# Mutating a minibinder against a ribonuclease H-like protein

The target is a ribonuclease H-like protein from unclassified Dolichocephalovirinae, possibly just one domain of it.

Target sequence: MNYFLDCEFDGFGGDLLSLALIRQDGAKSLYIILDRAEQPCTPWVEENVKPLLESVPDGLAIWKGLTPADAARTIAAFLLGDDRPHIISDWPDDIAYFCRALMTGPGEMVAKHHLTFEMMRVQSYPTSLEGAVQHNAYWDAMALRHLFSDD

Starting binder, 72 residues: SAEERVRELIRRLRETSDIEEIKALIIQLIRALGDAAQSGKNQELFAELYDEFIEVAKQKAREHGTRALGLN

Predicted complex (target, then binder):
């Protein structure tokens, strides 16, 4: 199954703040906010990202305040029943953060069967998604899903 | 068994109205389902239990006037 990924993080090389996975059919989505987001971030992130972390559609369950270990478990639970998840993002940092998020300790990773990854380059994001919020992982992943579906 | 534990945790989550117990049960369910995913066993069964858990968690969030459940 194809899943569209986006992450928000505290500047280049900073800590992961949030992660979204949107299943291609739109029937399942995951949106998590890590406990790191409860701590001070760089000025730009404080101004442009953090105020919008919860600006997602009504009826979406948000897992807030997750430790890295619990985020890993949440991602693994979300992918239950998918033998071959295919993770699509438009930016290499999203894939790097996703892979790091699955690591729960030295030599330990949440079990994955056949994860595959694709960096799908896009030239422009649609601005027409109703209710879309820039700098929010859920909406950025939804935008990517929308572009993929129009193809 | 892992299945019995997940089912019991979901049952307790349905029955409670205590926000602190709801938060504690959600974290226990995330951990139990994450461990089940990591095991690679009974993946179809645990996928169904995950979907049931999410439905109950959404109902609890609505009952408390929030879409975000903080984990402690």
């Amino acid at each position: 199954m194809n899943y569209f990924l986006d992450c928000e993080f505290d500047g280049f090389g900073g800590d992961l703040l949030s992660l979204a996975l949107i299943r291609q059919d739109g029937a399942k989505s995951l949106y998590i906010i890590l406990d790191r987001a409860e701590q001070p971030c760089t000025p730009w992130v404080e101004e442009n990202v953090k105020p919008l972390l919860e600006s997602v559609p009504d009826g979406l369950a948000i897992w807030k305040g997750l430790t890295p270990a619990d985020a890993a478990r949440t991602i693994a639970a979300f992918l239950l029943g998918d033998d071959r998840p295919h993770i699509i993002s438009d930016w290499p940092d999203d894939i790097a953060y996703f892979c790091r998020a699955l690591m729960t300790g030295p030599g330990e990773m949440v079990a994955k069967h056949h994860l595959t990854f694709e960096m799908m380059r896009v030239q422009s994001y649609p601005t027409s998604l109703e209710g879309a919020v820039q700098h929010n992982a859920y909406w950025d992943a939804m935008a990517l899903r929308h572009l993929f579906s129009d193809d | 068994s892992a299945e019995e534990r997940v089912r019991e945790l979901i049952r307790r989550l349905r029955e409670t109205s205590d926000i602190e117990e709801i938060k504690a049960l959600i974290i226990q369910l995330i951990r139990a389902l994450g461990d089940a995913a990591q095991s690679g066993k009974n993946q179809e069964l645990f996928a169904e239990l995950y979907d049931e858990f999410i439905e109950v968690a959404k109902q609890k969030a609505r009952e408390h006037g929030t879409r975000a459940l903080g984990l402690n």

The site covers the target's helical stretch from D70 to F78, loop V56–L66, strand residue K28, and loop residues L80, G81 and M109–A111. The binder meets it with helices 2 and 3 and a C-terminal tail.

All structures and outcomes here are computed, not measured in the lab. Each variant mutates the working design, the best binder so far, and replaces it only if predicted to bind better.

## 1. I26F/F46V

Q: Would the binder bind better or worse after I26F/F46V?

A: Much worse, the prediction says. Beforehand, I26 in helix 2 rests against target W63, and F46 in helix 3 against target L80. Enlarging one and shrinking the other may spoil the hydrophobic fit, but no reliable complex emerges, and neither mutation can be blamed alone.

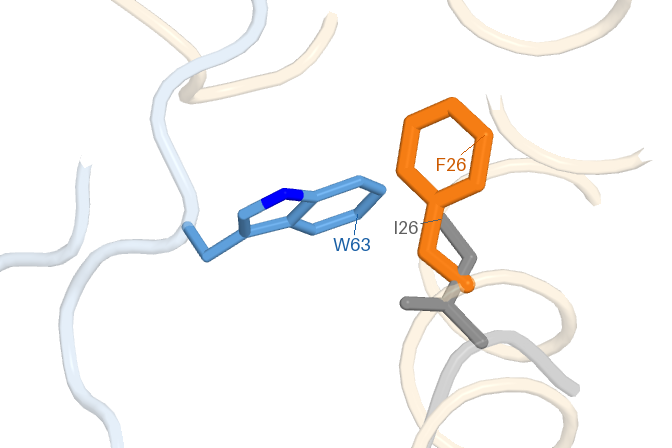
I26F beside target W63, with the old side chain gray, the new one orange and target residues blue. Here and below, any dashes link polar atoms that lie close in one sampled model; the discussion ignores those that don't recur across predictions.

## 2. L69R

Q: If L69R is introduced, what happens to binding?

A: Predicted binding decreases. The arginine forms a salt bridge with target E54, but the backbone hydrogen bond to target I62 passes from binder position 69 to G70, and binder L71 loses target K64 and L66. The tail seems to slip out of alignment.

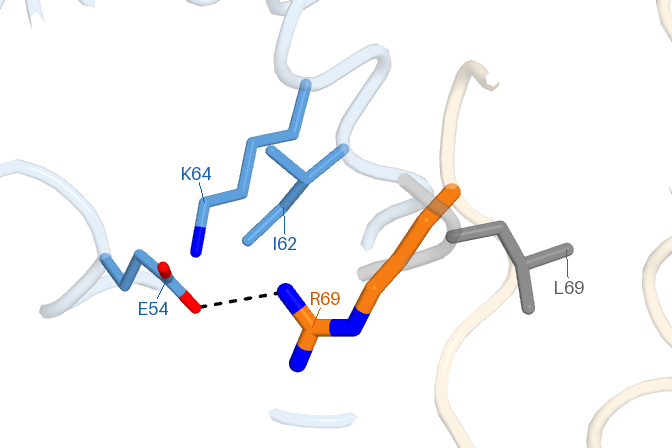
L69R with target E54, I62 and K64.

## 3. R31F

Q: Which binds more strongly, R31F or the working design?

A: The working design, by a wide predicted margin. R31 in helix 2 makes a salt bridge with target D70 and lies along target R73. Phenylalanine offers the carboxylate no polar partner, which may explain why the variant cannot be placed with confidence.

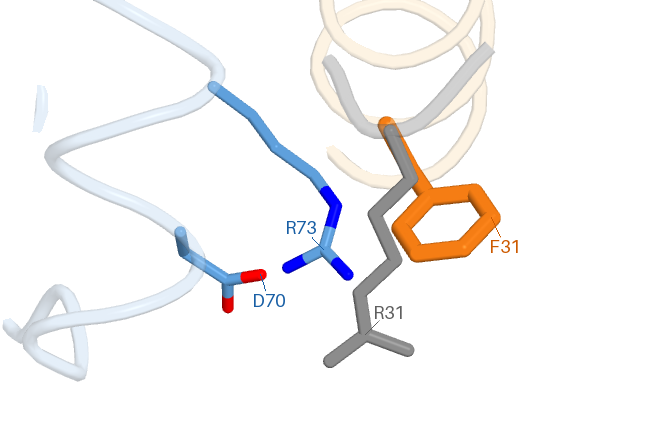
R31F with target D70 and R73.

## 4. I30D

Q: How would binding shift if the binder took on I30D?

A: It is expected to weaken sharply. I30 in helix 2 nestles against target R73 and T74, whereas the variant has no dependable bound structure. Burying a carboxylate here probably costs more than the nearby arginine can repay.

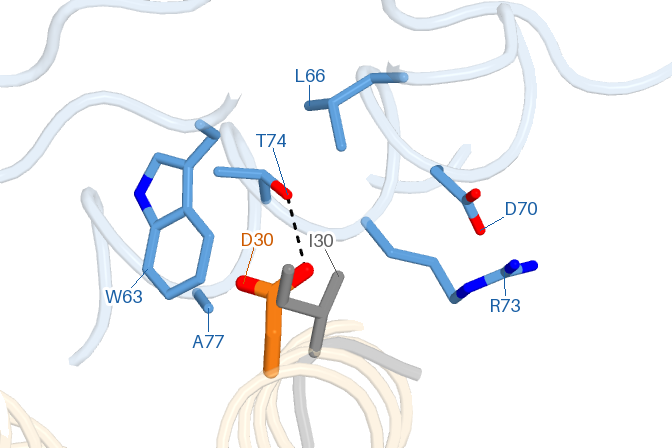
I30D with target W63, D70, R73 and T74.

## 5. R31Q/D51E

Q: Is complex formation favored or disfavored by R31Q/D51E?

A: Neither; predicted binding is about the same. Q31 replaces the salt bridge to target D70 with a hydrogen bond and stays against target R73. E51 in helix 3 keeps the salt bridge to target K28. Preserving these polar links may be enough, and the working design stays as it is.

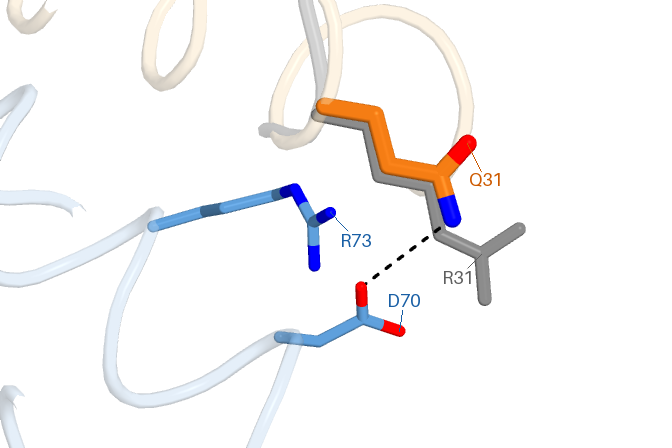
R31Q with target D70 and R73.

## 6. I54D

Q: Does I54D bring stronger binding than the working design's?

A: Yes, stronger binding is predicted, and I54D is carried forward. I54 in helix 3 touches target W63, while aspartate has no lasting partner. Elsewhere, binder T66 gains hydrogen bonds to the backbone of target G59 and L60, and binder R67 loses its polar links to target V56 and D58. The rearranged tail may help, but the contacts do not clearly explain the gain.

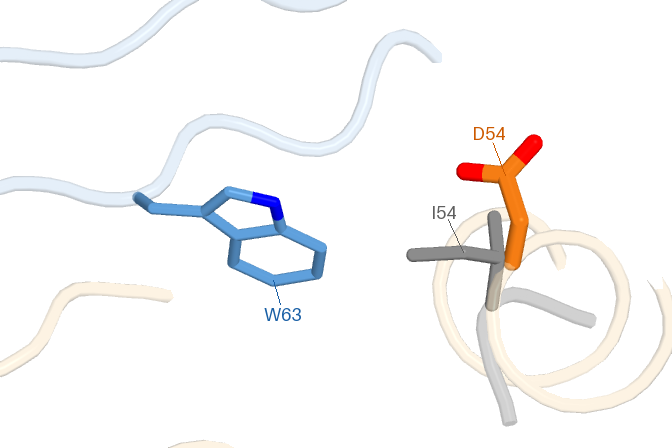
I54D beside target W63.

## 7. Y50K

Q: Would the binder hold the target more or less tightly with Y50K?

A: Less tightly, according to the prediction. The ring of Y50 in helix 3 spans target K28, A77 and F78, and lysine keeps only A77. A slender, charged chain seems a poor substitute on this largely nonpolar patch beside another lysine.

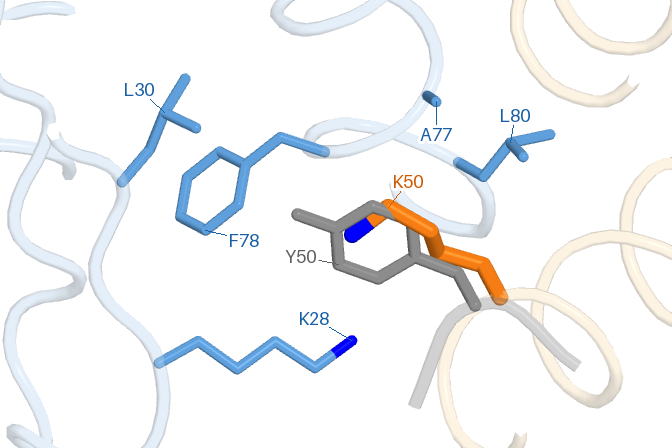
Y50K with target K28, A77 and F78.

## 8. G34A

Q: What happens to binding when G34A is introduced?

A: Computed binding increases, so G34A joins the working design. G34 in helix 2 only grazes target R73 and A77, while alanine sits against R73. Its methyl group plausibly fills a small gap and steadies the helix. Binder D35 loses its salt bridge to target R73, but binder R67 regains one with target D58 and bonds to the backbone of target I62.

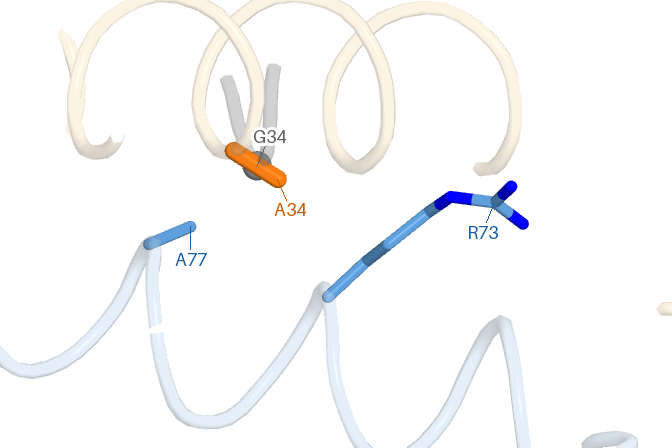
G34A with target R73 and A77.

## 9. A36M/F53K

Q: How does A36M/F53K rank against the working design?

A: It is predicted to be far weaker, with no trustworthy binding geometry. Beforehand, A36 in helix 2 just brushes target L80, and F53 in helix 3 just brushes target W63. Such light contacts do not explain the drop. Lysine might disrupt the binder's own hydrophobic packing, but neither mutation is tested alone.

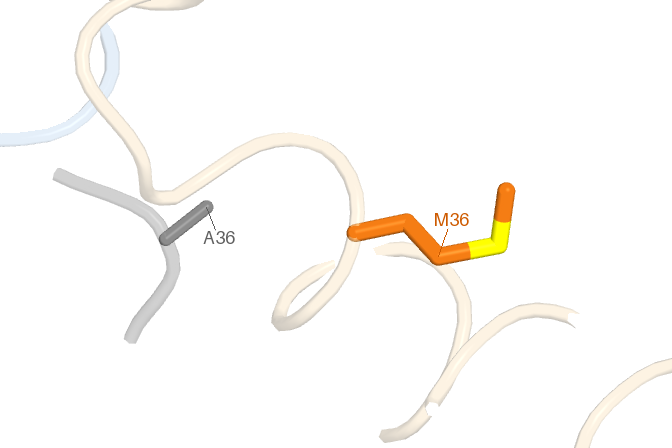
A36M, with the variant laid onto the earlier design's pose and no target residue near enough to draw.

## 10. Y50K

Q: With D54 and A34 in place, how would Y50K shift binding?

A: It would likely weaken greatly, by the prediction. Lysine again keeps target A77 but gives up K28 and F78, and binder R67 loses its backbone bond to target I62. The repeat suggests that the broad ring matters in either background.

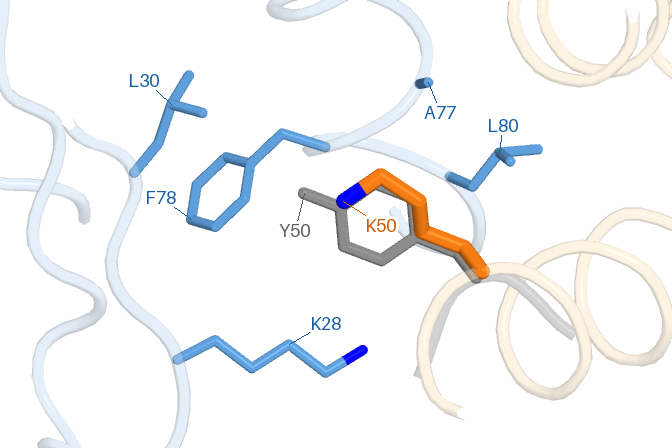
Y50K with target K28, A77 and F78.

## 11. L69R

Q: Is complex formation favored or disfavored by L69R in the current working design?

A: Disfavored, as modelled. L69 now lies against target W63, and its backbone hydrogen-bonds with target I62 and K64. Arginine loses all this and merely skims K64. Leucine probably helps hold the tail in line with the target's loop.

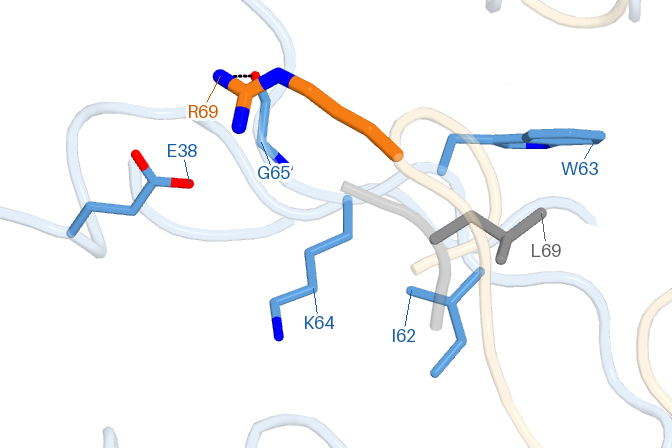
L69R with target I62, W63 and K64.

## 12. D54M/R67N

Q: Does D54M/R67N strengthen binding?

A: Yes, predicted binding strengthens, and both mutations are kept. M54 reaches target W63, which D54 does not. In the tail, N67 gives up arginine's links to target E54, V56 and D58, keeps the backbone pairing with target I62, and hydrogen-bonds to the backbone of target L60. Binder N72 also bonds to the backbone of target K64. A better-seated tail is a plausible cause, though the mutations' shares are unknown.

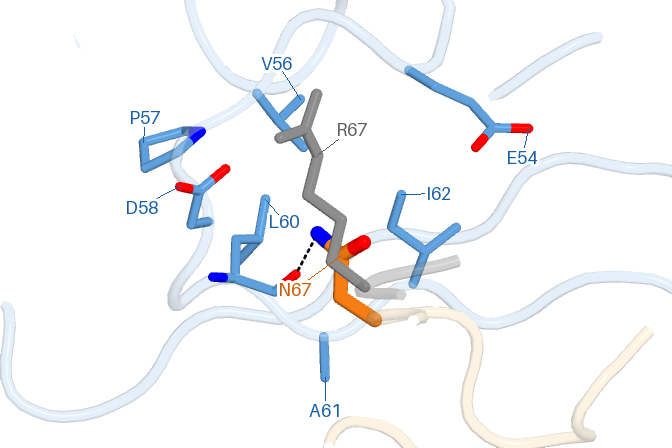
R67N with target E54, D58, L60 and I62.

## 13. Q43R

Q: After Q43R, would the binder bind more strongly or more weakly?

A: More weakly, as computed. Q43 in helix 3 hardly meets target L80 and G81. Arginine reaches target D83 but forms no salt bridge, while binder N72 loses its hydrogen bond to target K64. The local contacts offer no clear reason for the decline.

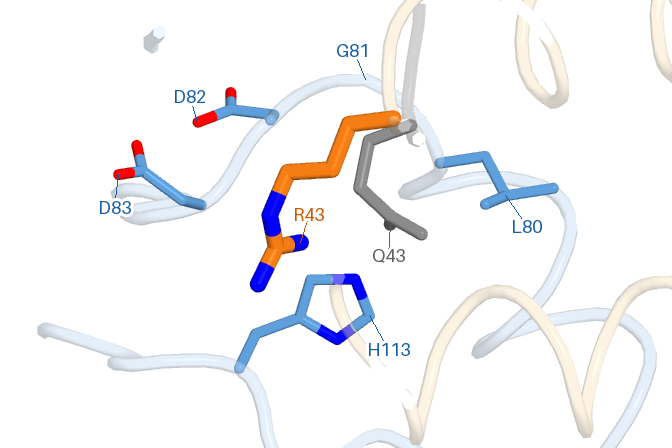
Q43R with target L80, G81 and D83.

## 14. M54V

Q: Suppose M54V is introduced. What happens to binding?

A: Predicted binding stays about level, and M54 is retained. The shorter valine has no persistent contact with target W63, while binder N72 picks up target G65. Together with I54D, this suggests that position 54 need not touch the tryptophan.

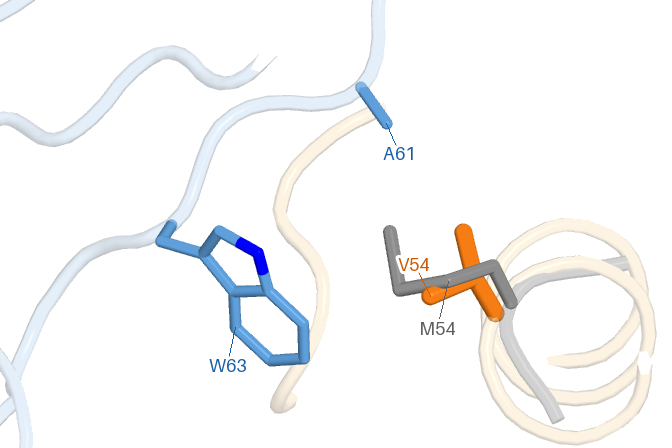
M54V with target A61 and W63.

## 15. R31K

Q: Which is the stronger binder, R31K or the working design?

A: The working design is predicted to be stronger. Lysine loses the salt bridge to target D70 yet still holds a positive charge near target R73. Given the glutamine and phenylalanine variants, an actual bond to D70 seems to matter more than charge alone.

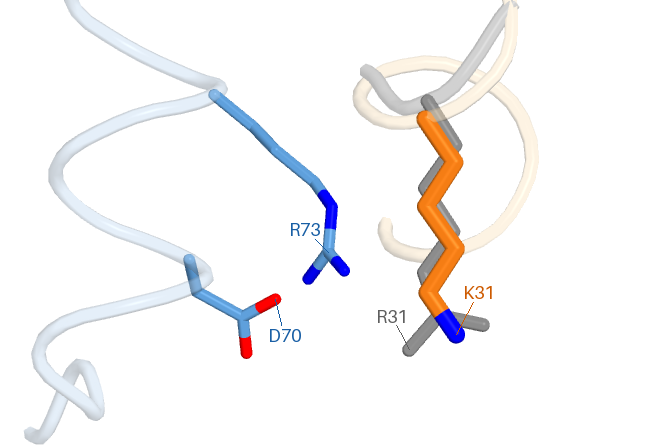
R31K with target D70 and R73.

## 16. A37W

Q: How would binding respond to A37W?

A: It is expected to weaken steeply. A37 in helix 2 tucks against target A76 and L80. Tryptophan keeps these and adds target L79, V110, A111 and H113, including hydrogen bonds to L79 and H113. The added contacts do not explain the loss, though the ring may be too bulky to sit without strain.

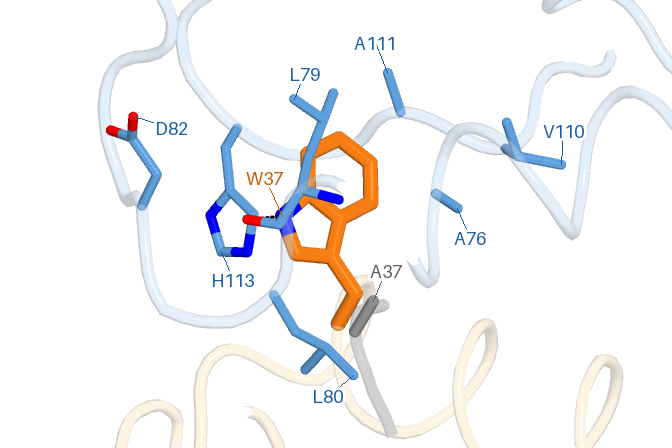
A37W with target A76, L79, L80, V110 and H113.

## 17. A34L

Q: Is complex formation favored or disfavored by A34L?

A: Strongly disfavored, in the prediction. Leucine keeps target R73 and reaches target V110, but binder A37, Q38 and F46 lose target A76, V110 and L80, respectively. A gap that suits a methyl group appears too tight for leucine, which may wedge the surfaces apart.

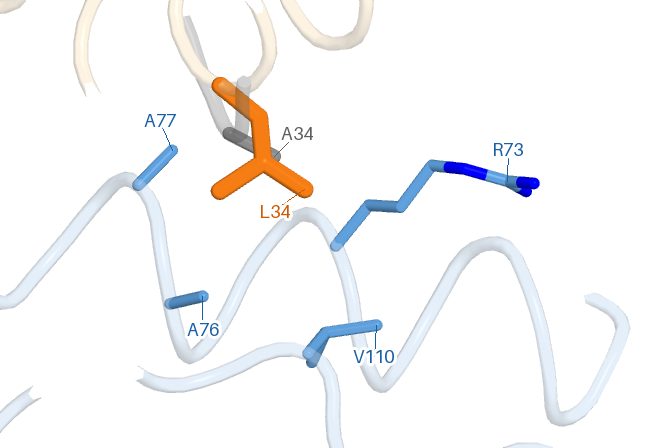
A34L with target R73, A76 and V110.

## What this target wants from a binder

The best design comes from variant 12 and carries G34A/I54M/R67N relative to the start. It is predicted to bind far better than the starting binder, with a confidently modelled interface.

Final sequence: SAEERVRELIRRLRETSDIEEIKALIIQLIRALADAAQSGKNQELFAELYDEFMEVAKQKAREHGTNALGLN

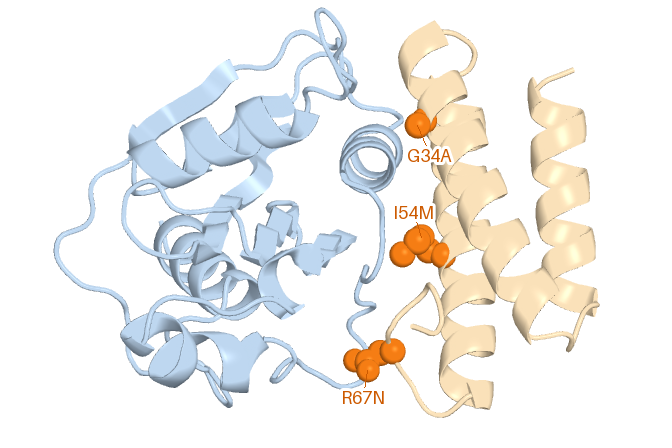
The final complex, with the target pale blue, the binder pale orange and side chains that differ from the start as orange spheres.

On helix 2, the predictions favor hydrophobic I30 against target W63, R73 and T74, and small alanines at 34 and 37 facing the target's helix. Position 31 does best with a side chain that bonds to target D70: arginine, or glutamine when tested alongside D51E.

On helix 3, they favor the Y50 ring across target K28, A77 and F78. An acid at 51 pairs with target K28, and position 54 is comparatively forgiving. Binder I26 and F53 meet target W63, and F46 meets target L80, though these are only mutated in pairs.

In the tail, the favored design pairs its backbone with the target's loop around I62, using N67 and hydrophobic L69, while N72 bonds to target K64.

The predictions argue against bulk at binder positions 34 and 37, aspartate at 30, phenylalanine or lysine at 31, lysine at 50, and arginine at 43 or 69. A close fit appears to count for more than extra contacts.